Scientist: The target is the endoribonuclease YbeY from a Deltaproteobacteria bacterium, possibly just one domain of it: MRFTLHASRFTLGMPLQIHHSKSSQTISRGLRPCLEELLTCSGRGEAFLELSFVGRARMRSLNRAYLGHDRVTDVLSFPLDVQKPRRGAPWHLGEVVICTEVARGQAREAGRRVIAQILRLAIHGFVHLHGLDHEAGPQEAARFHRLEAKYLRHLHRKKFREVPSWDGSLQL

The starting design is a 63-residue minibinder: MEELYWLKIKKFDLNGPAKRPPQPESLIDKIMTLEEAEKIIKEIYEKNTPEELEAFRIFVYKV

A model of the two together, with the target as the first chain:
Amino acid sequence: MRFTLHASRFTLGMPLQIHHSKSSQTISRGLRPCLEELLTCSGRGEAFLELSFVGRARMRSLNRAYLGHDRVTDVLSFPLDVQKPRRGAPWHLGEVVICTEVARGQAREAGRRVIAQILRLAIHGFVHLHGLDHEAGPQEAARFHRLEAKYLRHLHRKKFREVPSWDGSLQL
Amino acid sequence: MEELYWLKIKKFDLNGPAKRPPQPESLIDKIMTLEEAEKIIKEIYEKNTPEELEAFRIFVYKV
Repeated sequence: MRFTLHASRFTLGMPLQIHHSKSSQTISRGLRPCLEELLTCSGRGEAFLELSFVGRARMRSLNRAYLGHDRVTDVLSFPLDVQKPRRGAPWHLGEVVICTEVARGQAREAGRRVIAQILRLAIHGFVHLHGLDHEAGPQEAARFHRLEAKYLRHLHRKKFREVPSWDGSLQL
Repeated sequence: MEELYWLKIKKFDLNGPAKRPPQPESLIDKIMTLEEAEKIIKEIYEKNTPEELEAFRIFVYKV
């Protein structure tokens, strides 16, 4: 493979890439089956998705560069192919970037497990990749939040029962 | 000569997106040989600073 640092290579059958440090390996491992189920149940089972865990400095830099906000935030999304392409072209939904330090603080404040908080942020970012924006007016905000809730309920109903490592105390 | 790949290259405008999630411009979205893709990617690296490269998203898919 001779591609540069900024090029990603994908093959069929590996639609989800999670970029993490060693310290987030356990979270990544728990999150993967949840995200794969969301891709499947949303009709995006053959689409590509990238998820990255970053620190505060990198998140602030991304937020400033792309959105003009010079501050740390919890999740950013970069949609690529909002609509399904035609004729077997690869469907690349985009990228979701989560700041793990912010997510851990939010989990503590909410009395929620860290993995549960990160899942909420990942779902939030995933819904953005559908082309929805909760800041685009009350009707779109309502549609955004309904879809978030639908995905959370779906995972609670099906995936949580099959993955005991998530622990049964779901406070999503 | 070689296997075919789908090359997607998108570029974000980093000069002032002060609103909604950024929407990138699609620069390349087509099938080509690996050699052709590598030439295009090499040119991007040669013509851009590391800071400018942060705006690019380059994806190669084996067809």

How does it sit?

Colleague: Its third strand pairs backbone to backbone with the target's N-terminal loop. Its first strand lies against the target's Leu80, Asp81 and Pro90, and a long binder loop covers the target's Tyr66, Leu67 and Phe78. Every structure and binding outcome here is a prediction from a modelled interface, not a measurement.

Scientist: The binder's loop residue Pro24 only grazes the target's Pro79 and Leu80. Is p.Pro24Phe favourable for binding?

Colleague: It looks neutral in the prediction. The ring reaches the target's Tyr66, Phe78 and Leu80, but the binder's Phe12 loses Phe78 and its Leu14 loses Tyr66, so it may simply trade contacts.

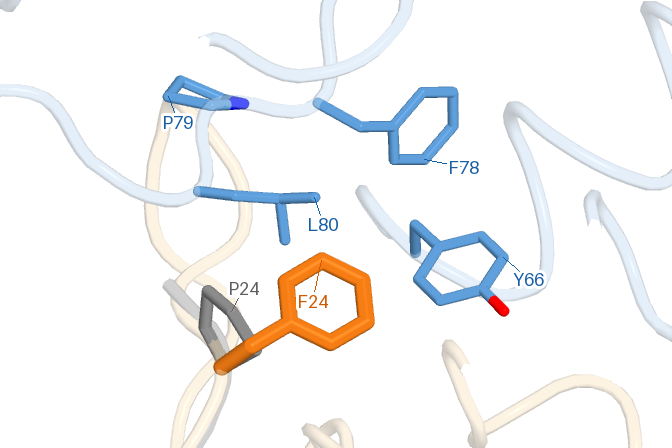
The p.Pro24Phe site with target Tyr66, Phe78, Pro79 and Leu80, showing the old side chain in gray, the new in orange and target residues in blue. Dashes in these pictures mark polar contacts in a single prediction; the text goes by what most predictions agree on, which may be fewer bonds.

Scientist: In the same loop, Arg20 brushes the target's Leu67, Asp133 and Glu135. If I order p.Arg20Ala, should I expect better or worse binding?

Colleague: About the same is predicted. Alanine still skims the target's Leu67 and Asp133, suggesting that the arginine gains little from the nearby acids.

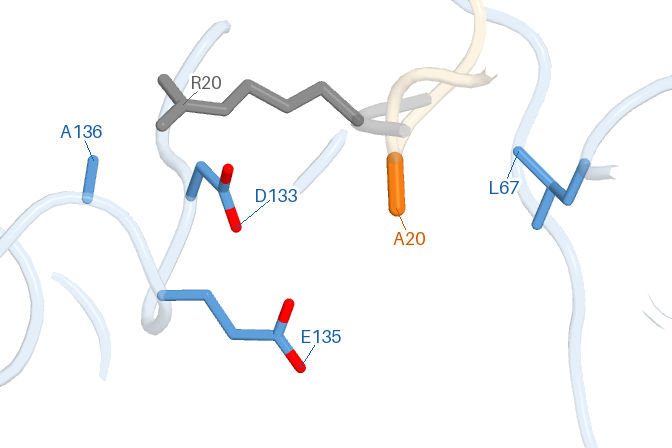
The p.Arg20Ala site with target Leu67, Asp133 and Glu135.

Scientist: The binder's third-strand Phe59 rests against the target's Ser8, Phe10, Leu80 and His92. Does p.Phe59Asp hold on more tightly?

Colleague: Seemingly not; the modelled grip stays similar. Aspartate gives up that packing and sits near the like-charged target Glu50. New contacts elsewhere, including the binder's Pro24 and Arg57 with target Leu80, may compensate.

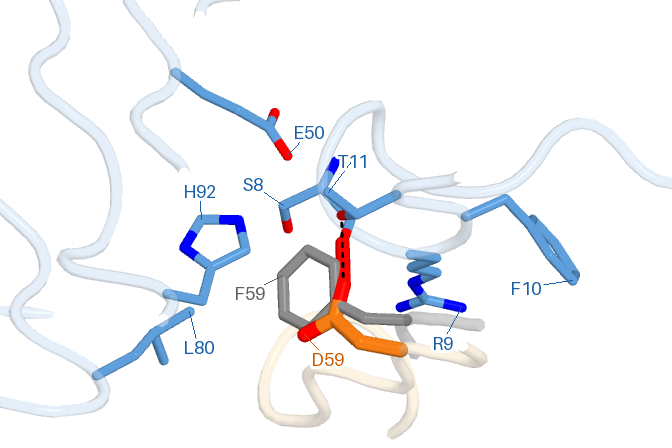
The p.Phe59Asp site with target Ser8, Phe10, Glu50, Leu80 and His92.

Scientist: Is p.Lys19Arg favourable, at a binder loop position that hardly reaches the target's Leu67?

Colleague: It is predicted to be neutral. Arginine keeps the charge and stays just as peripheral.

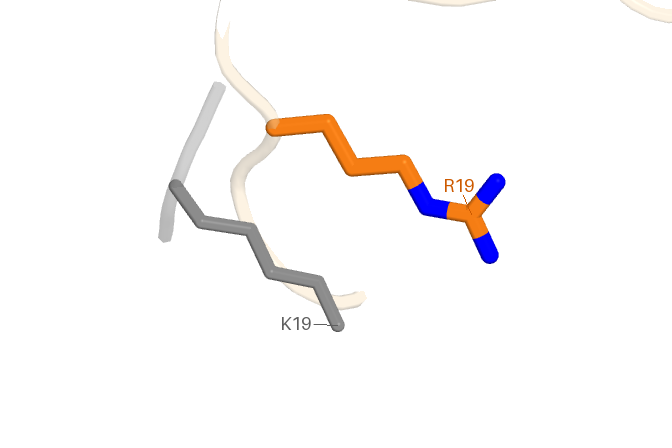
The p.Lys19Arg site, with no target residue close enough to be drawn.

Scientist: The binder's loop residue Pro22 nestles against the target's Tyr66, Leu67 and Phe78. Would p.Pro22Val bind better or worse?

Colleague: Neither, by prediction. Valine only grazes the target's Pro79, but the pose shifts and other contacts form with the target's Leu80 and Val82, perhaps offsetting the loss.

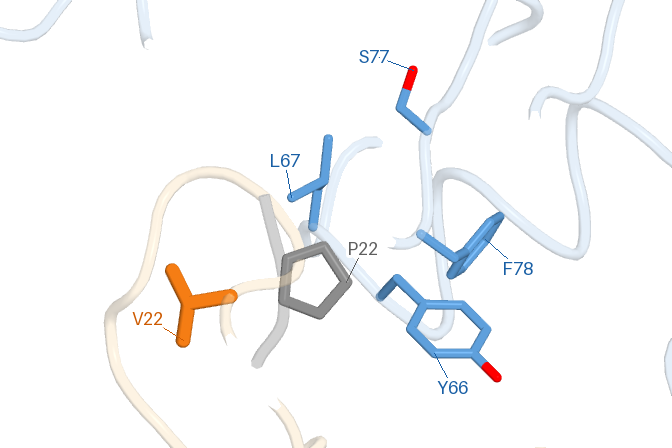
The p.Pro22Val site with target Tyr66, Leu67 and Phe78.

Scientist: Phe12, also in the binder's loop, lies against the target's Tyr66 and Phe78. Does p.Phe12Ser grip more tightly?

Colleague: Seemingly not; the predicted grip loosens. The mutant has no reliable pose, so I can't describe its contacts. A small polar serine is probably a poor substitute for a ring on that aromatic patch.

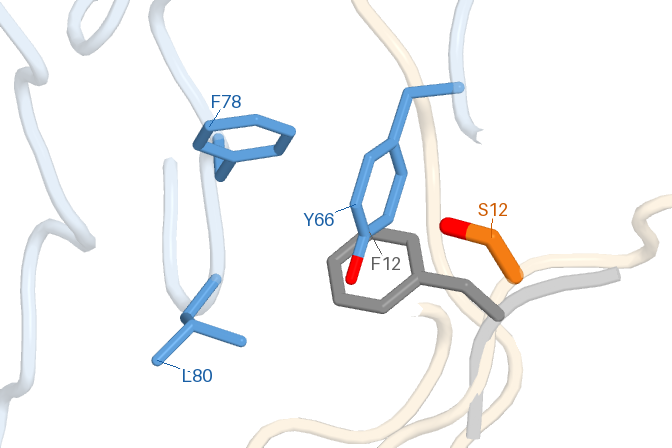
The p.Phe12Ser site with target Tyr66, Phe78 and Leu80.

Scientist: Back at the binder's Arg20, with its glancing contacts to target Leu67, Asp133 and Glu135, is p.Arg20Asn favourable?

Colleague: Favourable, in the prediction, and it becomes the baseline. Asparagine settles against the target's Leu67, and the binder's Pro24 meets target Leu80, though some third-strand packing is lost. Since alanine made no difference, the gain probably comes from fit rather than from removing the charge.

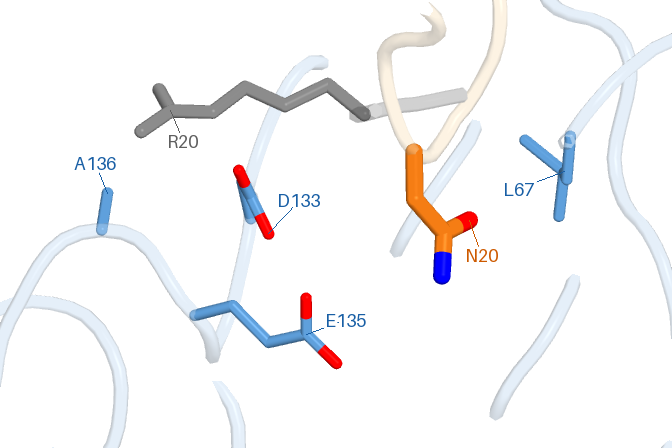
The p.Arg20Asn site with target Leu67, Asp133 and Glu135.

Scientist: Leu53, in the binder's second helix, has no consistent target contact. Is p.Leu53Trp worth ordering over the baseline?

Colleague: Predicted binding is about the same. Tryptophan reaches the target's Phe3, but that contact near the chain's end apparently adds little.

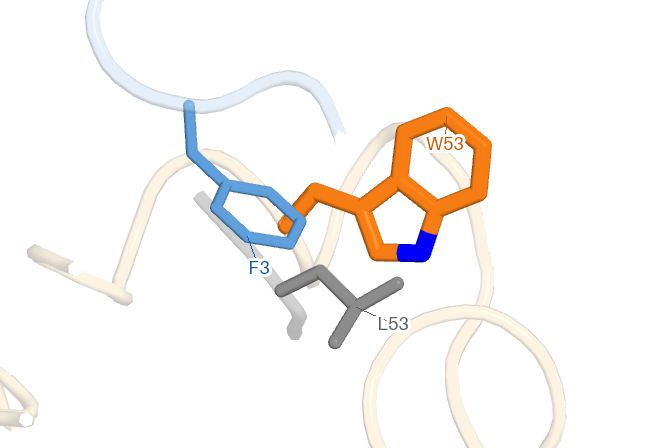
The p.Leu53Trp site with target Phe3.

Scientist: The binder's first-strand Lys10 touches the target's Leu80, hydrogen-bonds to its backbone and forms a salt bridge with target Asp81. Does p.Lys10Phe hold more tightly?

Colleague: Seemingly yes, as modelled, and the replacement joins the baseline. Both polar bonds go, leaving the ring against the target's Leu80. Covering that hydrophobic side chain may be worth more than a salt bridge that competes with water.

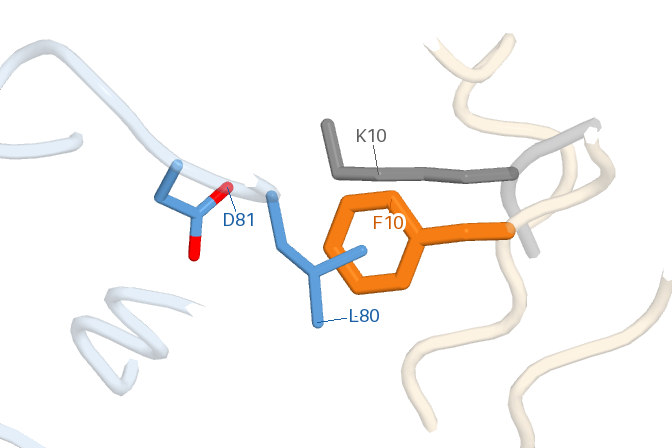
The p.Lys10Phe site with target Leu80 and Asp81.

Scientist: The binder's third-strand Tyr61 contacts the target's Phe48, Pro90 and His92, hydrogen-bonding to the histidine. Is p.Tyr61Phe favourable?

Colleague: The prediction is neutral. The ring keeps the target's Phe48 and Pro90 and adds Thr11 while losing His92, so the hydrogen bond seems dispensable.

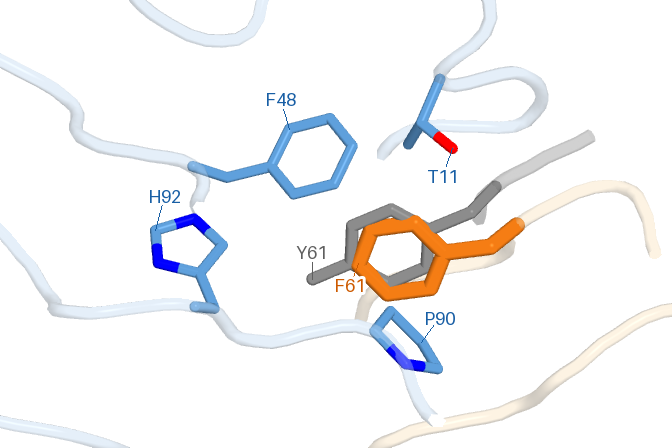
The p.Tyr61Phe site with target Thr11, Phe48, Pro90 and His92.

Scientist: The binder's loop residue Leu14 touches target Tyr66. Its third-strand Arg57 hydrogen-bonds to that tyrosine and forms a salt bridge with target Glu95. Would p.Leu14Ile/p.Arg57Met bind better or worse?

Colleague: Worse; predicted binding drops. Isoleucine keeps the target's Tyr66, while methionine touches the target's His6, Phe78, Leu80 and Glu95 without either polar bond. Losing those bonds is a plausible cause, but the replacements aren't separated.

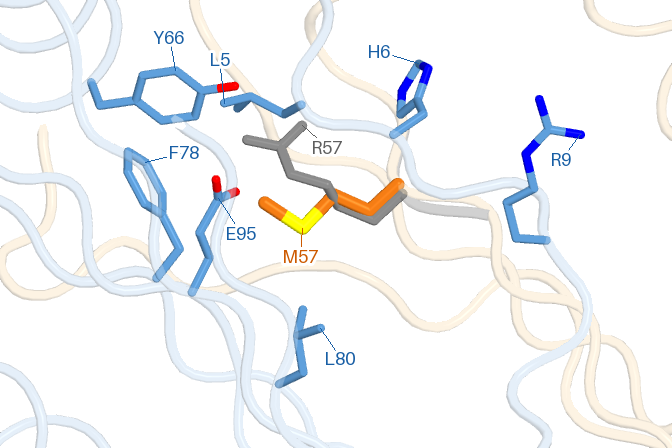
The p.Arg57Met site with target His6, Tyr66, Phe78, Leu80 and Glu95.

Scientist: The binder's Asn20 now leans on target Leu67. Does p.Asn20Tyr tighten the hold?

Colleague: Seemingly not; the computed grip is similar. Tyrosine keeps the target's Leu67, adds Leu76 and His128, and hydrogen-bonds to the target's Ser77 backbone. The contacts don't explain why that brings no gain.

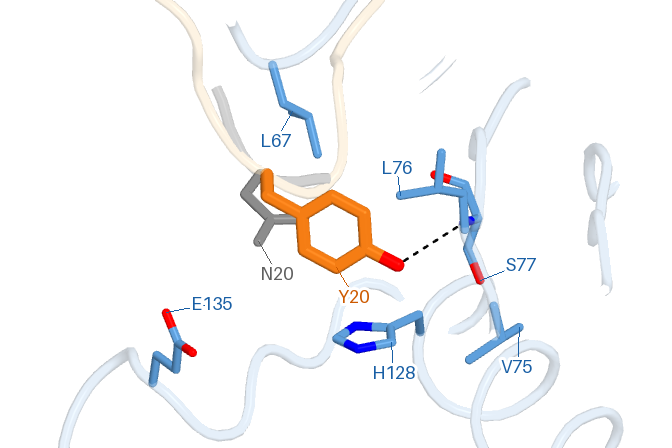
The p.Asn20Tyr site with target Leu67, Leu76, Ser77 and His128.

Scientist: In the baseline, the binder's first-helix Tyr45 has no lasting contact, and its Phe59 touches the target's Glu50, Leu80 and His92. Is p.Tyr45Asp/p.Phe59Tyr favourable?

Colleague: It is predicted to be favourable, and both replacements enter the baseline. Aspartate meets the target's Arg9, a complementary charge. Tyrosine keeps the old packing, adds target Thr11 and hydrogen-bonds to the target's Glu50 and Glu95. The binder's Ile58 also pairs with the target's Thr11 backbone. A hydroxyl suits those acids, but either replacement could be responsible.

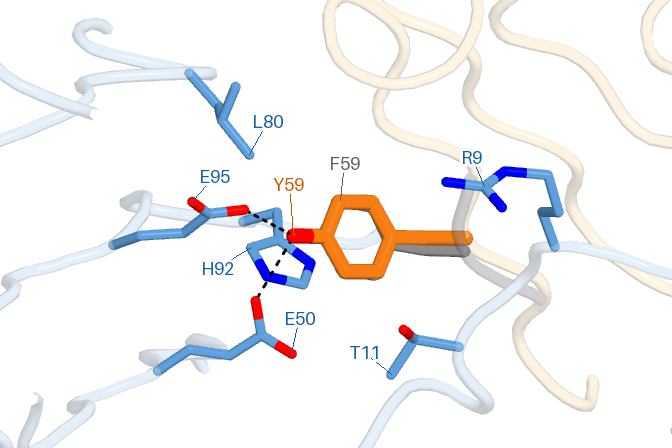
The p.Phe59Tyr site with target Thr11, Glu50, Leu80, His92 and Glu95.

Scientist: The binder's Phe10 covers target Leu80, and its first-helix Ile41 touches the target's Ser8 and Phe10. Should I expect better or worse from p.Phe10Asp/p.Ile41Glu?

Colleague: Much worse, by prediction. Aspartate still touches the target's Leu80, glutamate finds no stable partner, and the pose shifts. Putting charges against hydrophobic surfaces is probably costly, though I can't divide the blame.

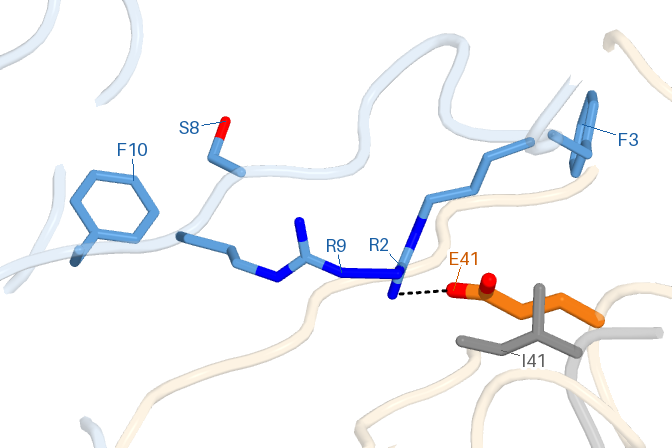
The p.Ile41Glu site with target Ser8, Arg9 and Phe10.

Scientist: On the binder's first strand, Tyr5 touches target Phe3. Its Lys8 forms a salt bridge with target Asp81, rests on target Pro90 and hydrogen-bonds to that proline's backbone. Does p.Tyr5Trp/p.Lys8Asn hold more tightly?

Colleague: Seemingly not; the modelled grip loosens greatly. Tryptophan only brushes the target's Met1, and asparagine bonds to target His92 in place of lysine's partners. The binder's Ile58 also loses its backbone pairing. Asparagine probably lacks the reach and charge needed there, but the tryptophan may contribute too.

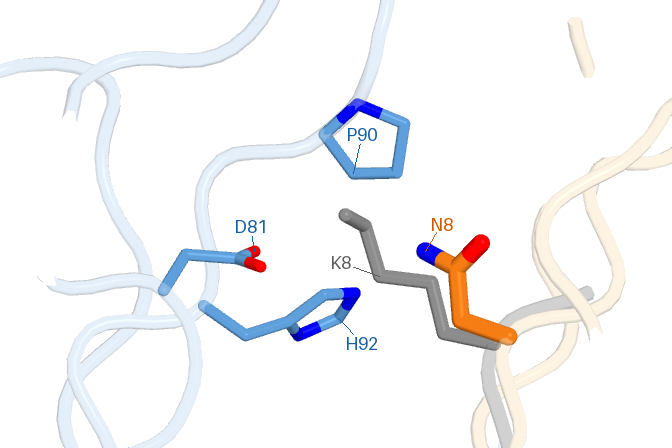
The p.Lys8Asn site with target Asp81, Pro90 and His92.

Scientist: The binder's Pro22 sits on the target's Tyr66, Leu67 and Phe78, and its Ile41 on the target's Ser8 and Phe10. Is p.Pro22Leu/p.Ile41Val favourable?

Colleague: Unfavourable, in the prediction. Leucine keeps proline's partners, valine loses target Ser8, and the binder's Asn20 leaves target Leu67. Altered loop shape or thinner helix packing could explain it. Valine was tolerated at binder position 22 earlier, so proline itself may not be essential.

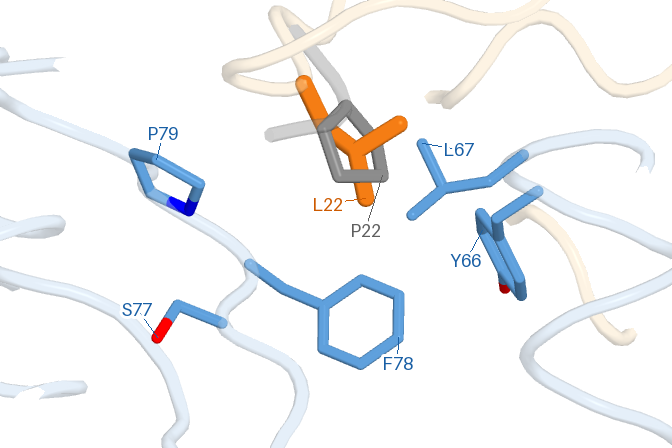
The p.Pro22Leu site with target Tyr66, Leu67 and Phe78.

Scientist: With the binder's Phe10 on target Leu80 and its first-helix Leu34 on target Phe3, would p.Phe10Gly/p.Leu34Phe bind better or worse?

Colleague: Worse binding is predicted. The new phenylalanine keeps the target's Phe3, but glycine scarcely reaches target Leu80, and the binder's Phe12 loses that leucine too. Uncovering it may be the cost, although glycine isn't tested alone.

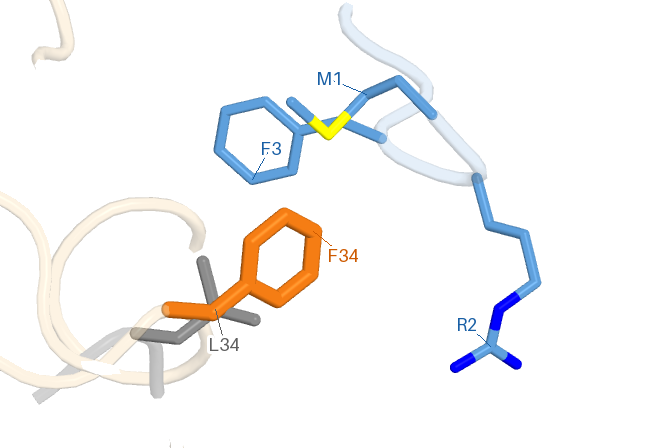
The p.Leu34Phe site with target Met1, Arg2 and Phe3.

Scientist: The binder's Leu14 touches target Tyr66, and its Leu34 touches target Phe3. Does p.Leu14Phe/p.Leu34Phe grip more tightly?

Colleague: Seemingly not; the computed grip weakens. The binder's Phe14 contacts the target's Ala65 and Tyr66, but its Phe34 has no consistent partner, and its Val60 loses target Phe3. Both mutants carrying p.Leu34Phe fare worse, which casts suspicion on that bulkier residue without isolating it.

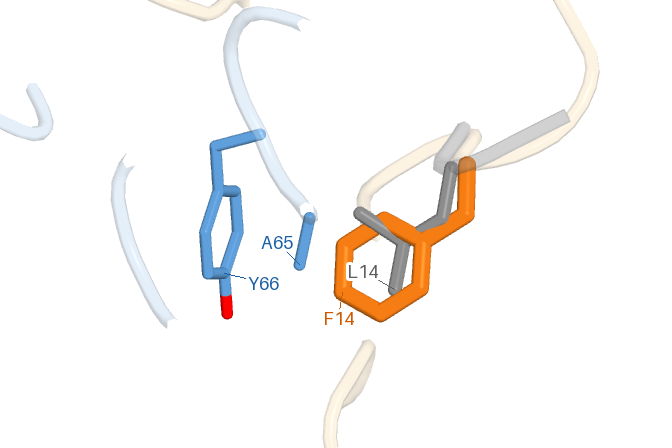
The p.Leu14Phe site with target Ala65 and Tyr66.

Scientist: The binder's Tyr61 now touches the target's Gly13, Phe48, Pro90 and His92, still hydrogen-bonding to the histidine. Is p.Tyr61His favourable?

Colleague: It looks neutral in the model. The smaller ring trades the target's Gly13 for Thr11 and keeps the rest, suggesting that various rings fit here. The binder's Ile58 loses its backbone pairing without evident cost.

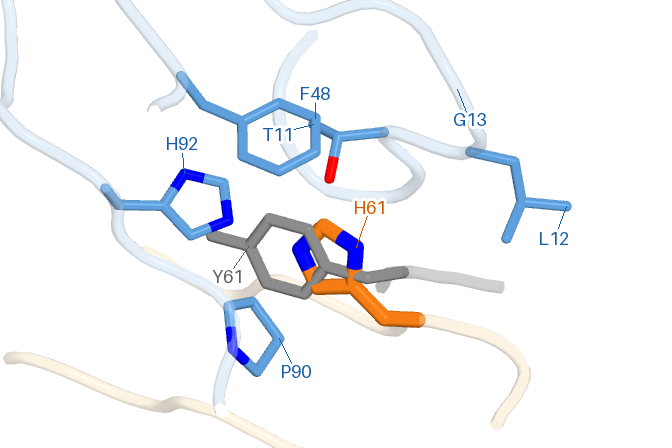
The p.Tyr61His site with target Thr11, Phe48, Pro90 and His92.

Scientist: Which design comes out best overall?

Colleague: The one carrying p.Lys10Phe/p.Arg20Asn/p.Tyr45Asp/p.Phe59Tyr. It has a confidently modelled interface and is predicted to bind far better than the start.

Its sequence is: MEELYWLKIFKFDLNGPAKNPPQPESLIDKIMTLEEAEKIIKEIDEKNTPEELEAFRIYVYKV

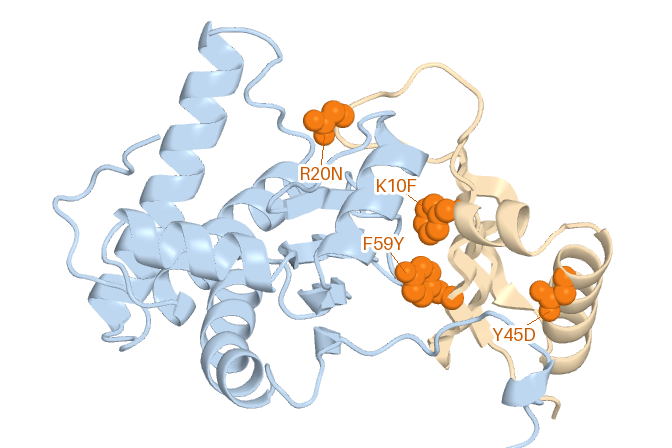
The final complex, with the target in pale blue, the binder in pale orange and side chains that differ from the start as orange spheres.

Scientist: So what does this target want from a binder?

Colleague: The predictions favor hydrophobic cover for the target's Tyr66, Phe78 and Leu80, supplied by phenylalanines at binder positions 10 and 12. They also favor asparagine or tyrosine at binder position 20, against target Leu67.

Along the target's N-terminal loop, they favor a paired binder strand with Tyr59 reaching the target's Glu50 and Glu95, together with binder Asp45 beside target Arg9. Binder position 61 accepts each ring tried. On the weaker evidence of paired replacements, they favor keeping the binder's Lys8 and Arg57 for their salt bridges to the target's Asp81 and Glu95, and its Leu34 and Ile41 for hydrophobic packing.

They argue against a small polar residue at binder position 12 and, less certainly, against acids at 10 and 41 or glycine at 10. Extra bulk is no sure gain either: large rings at binder positions 24 and 53 add contacts without improving predicted binding.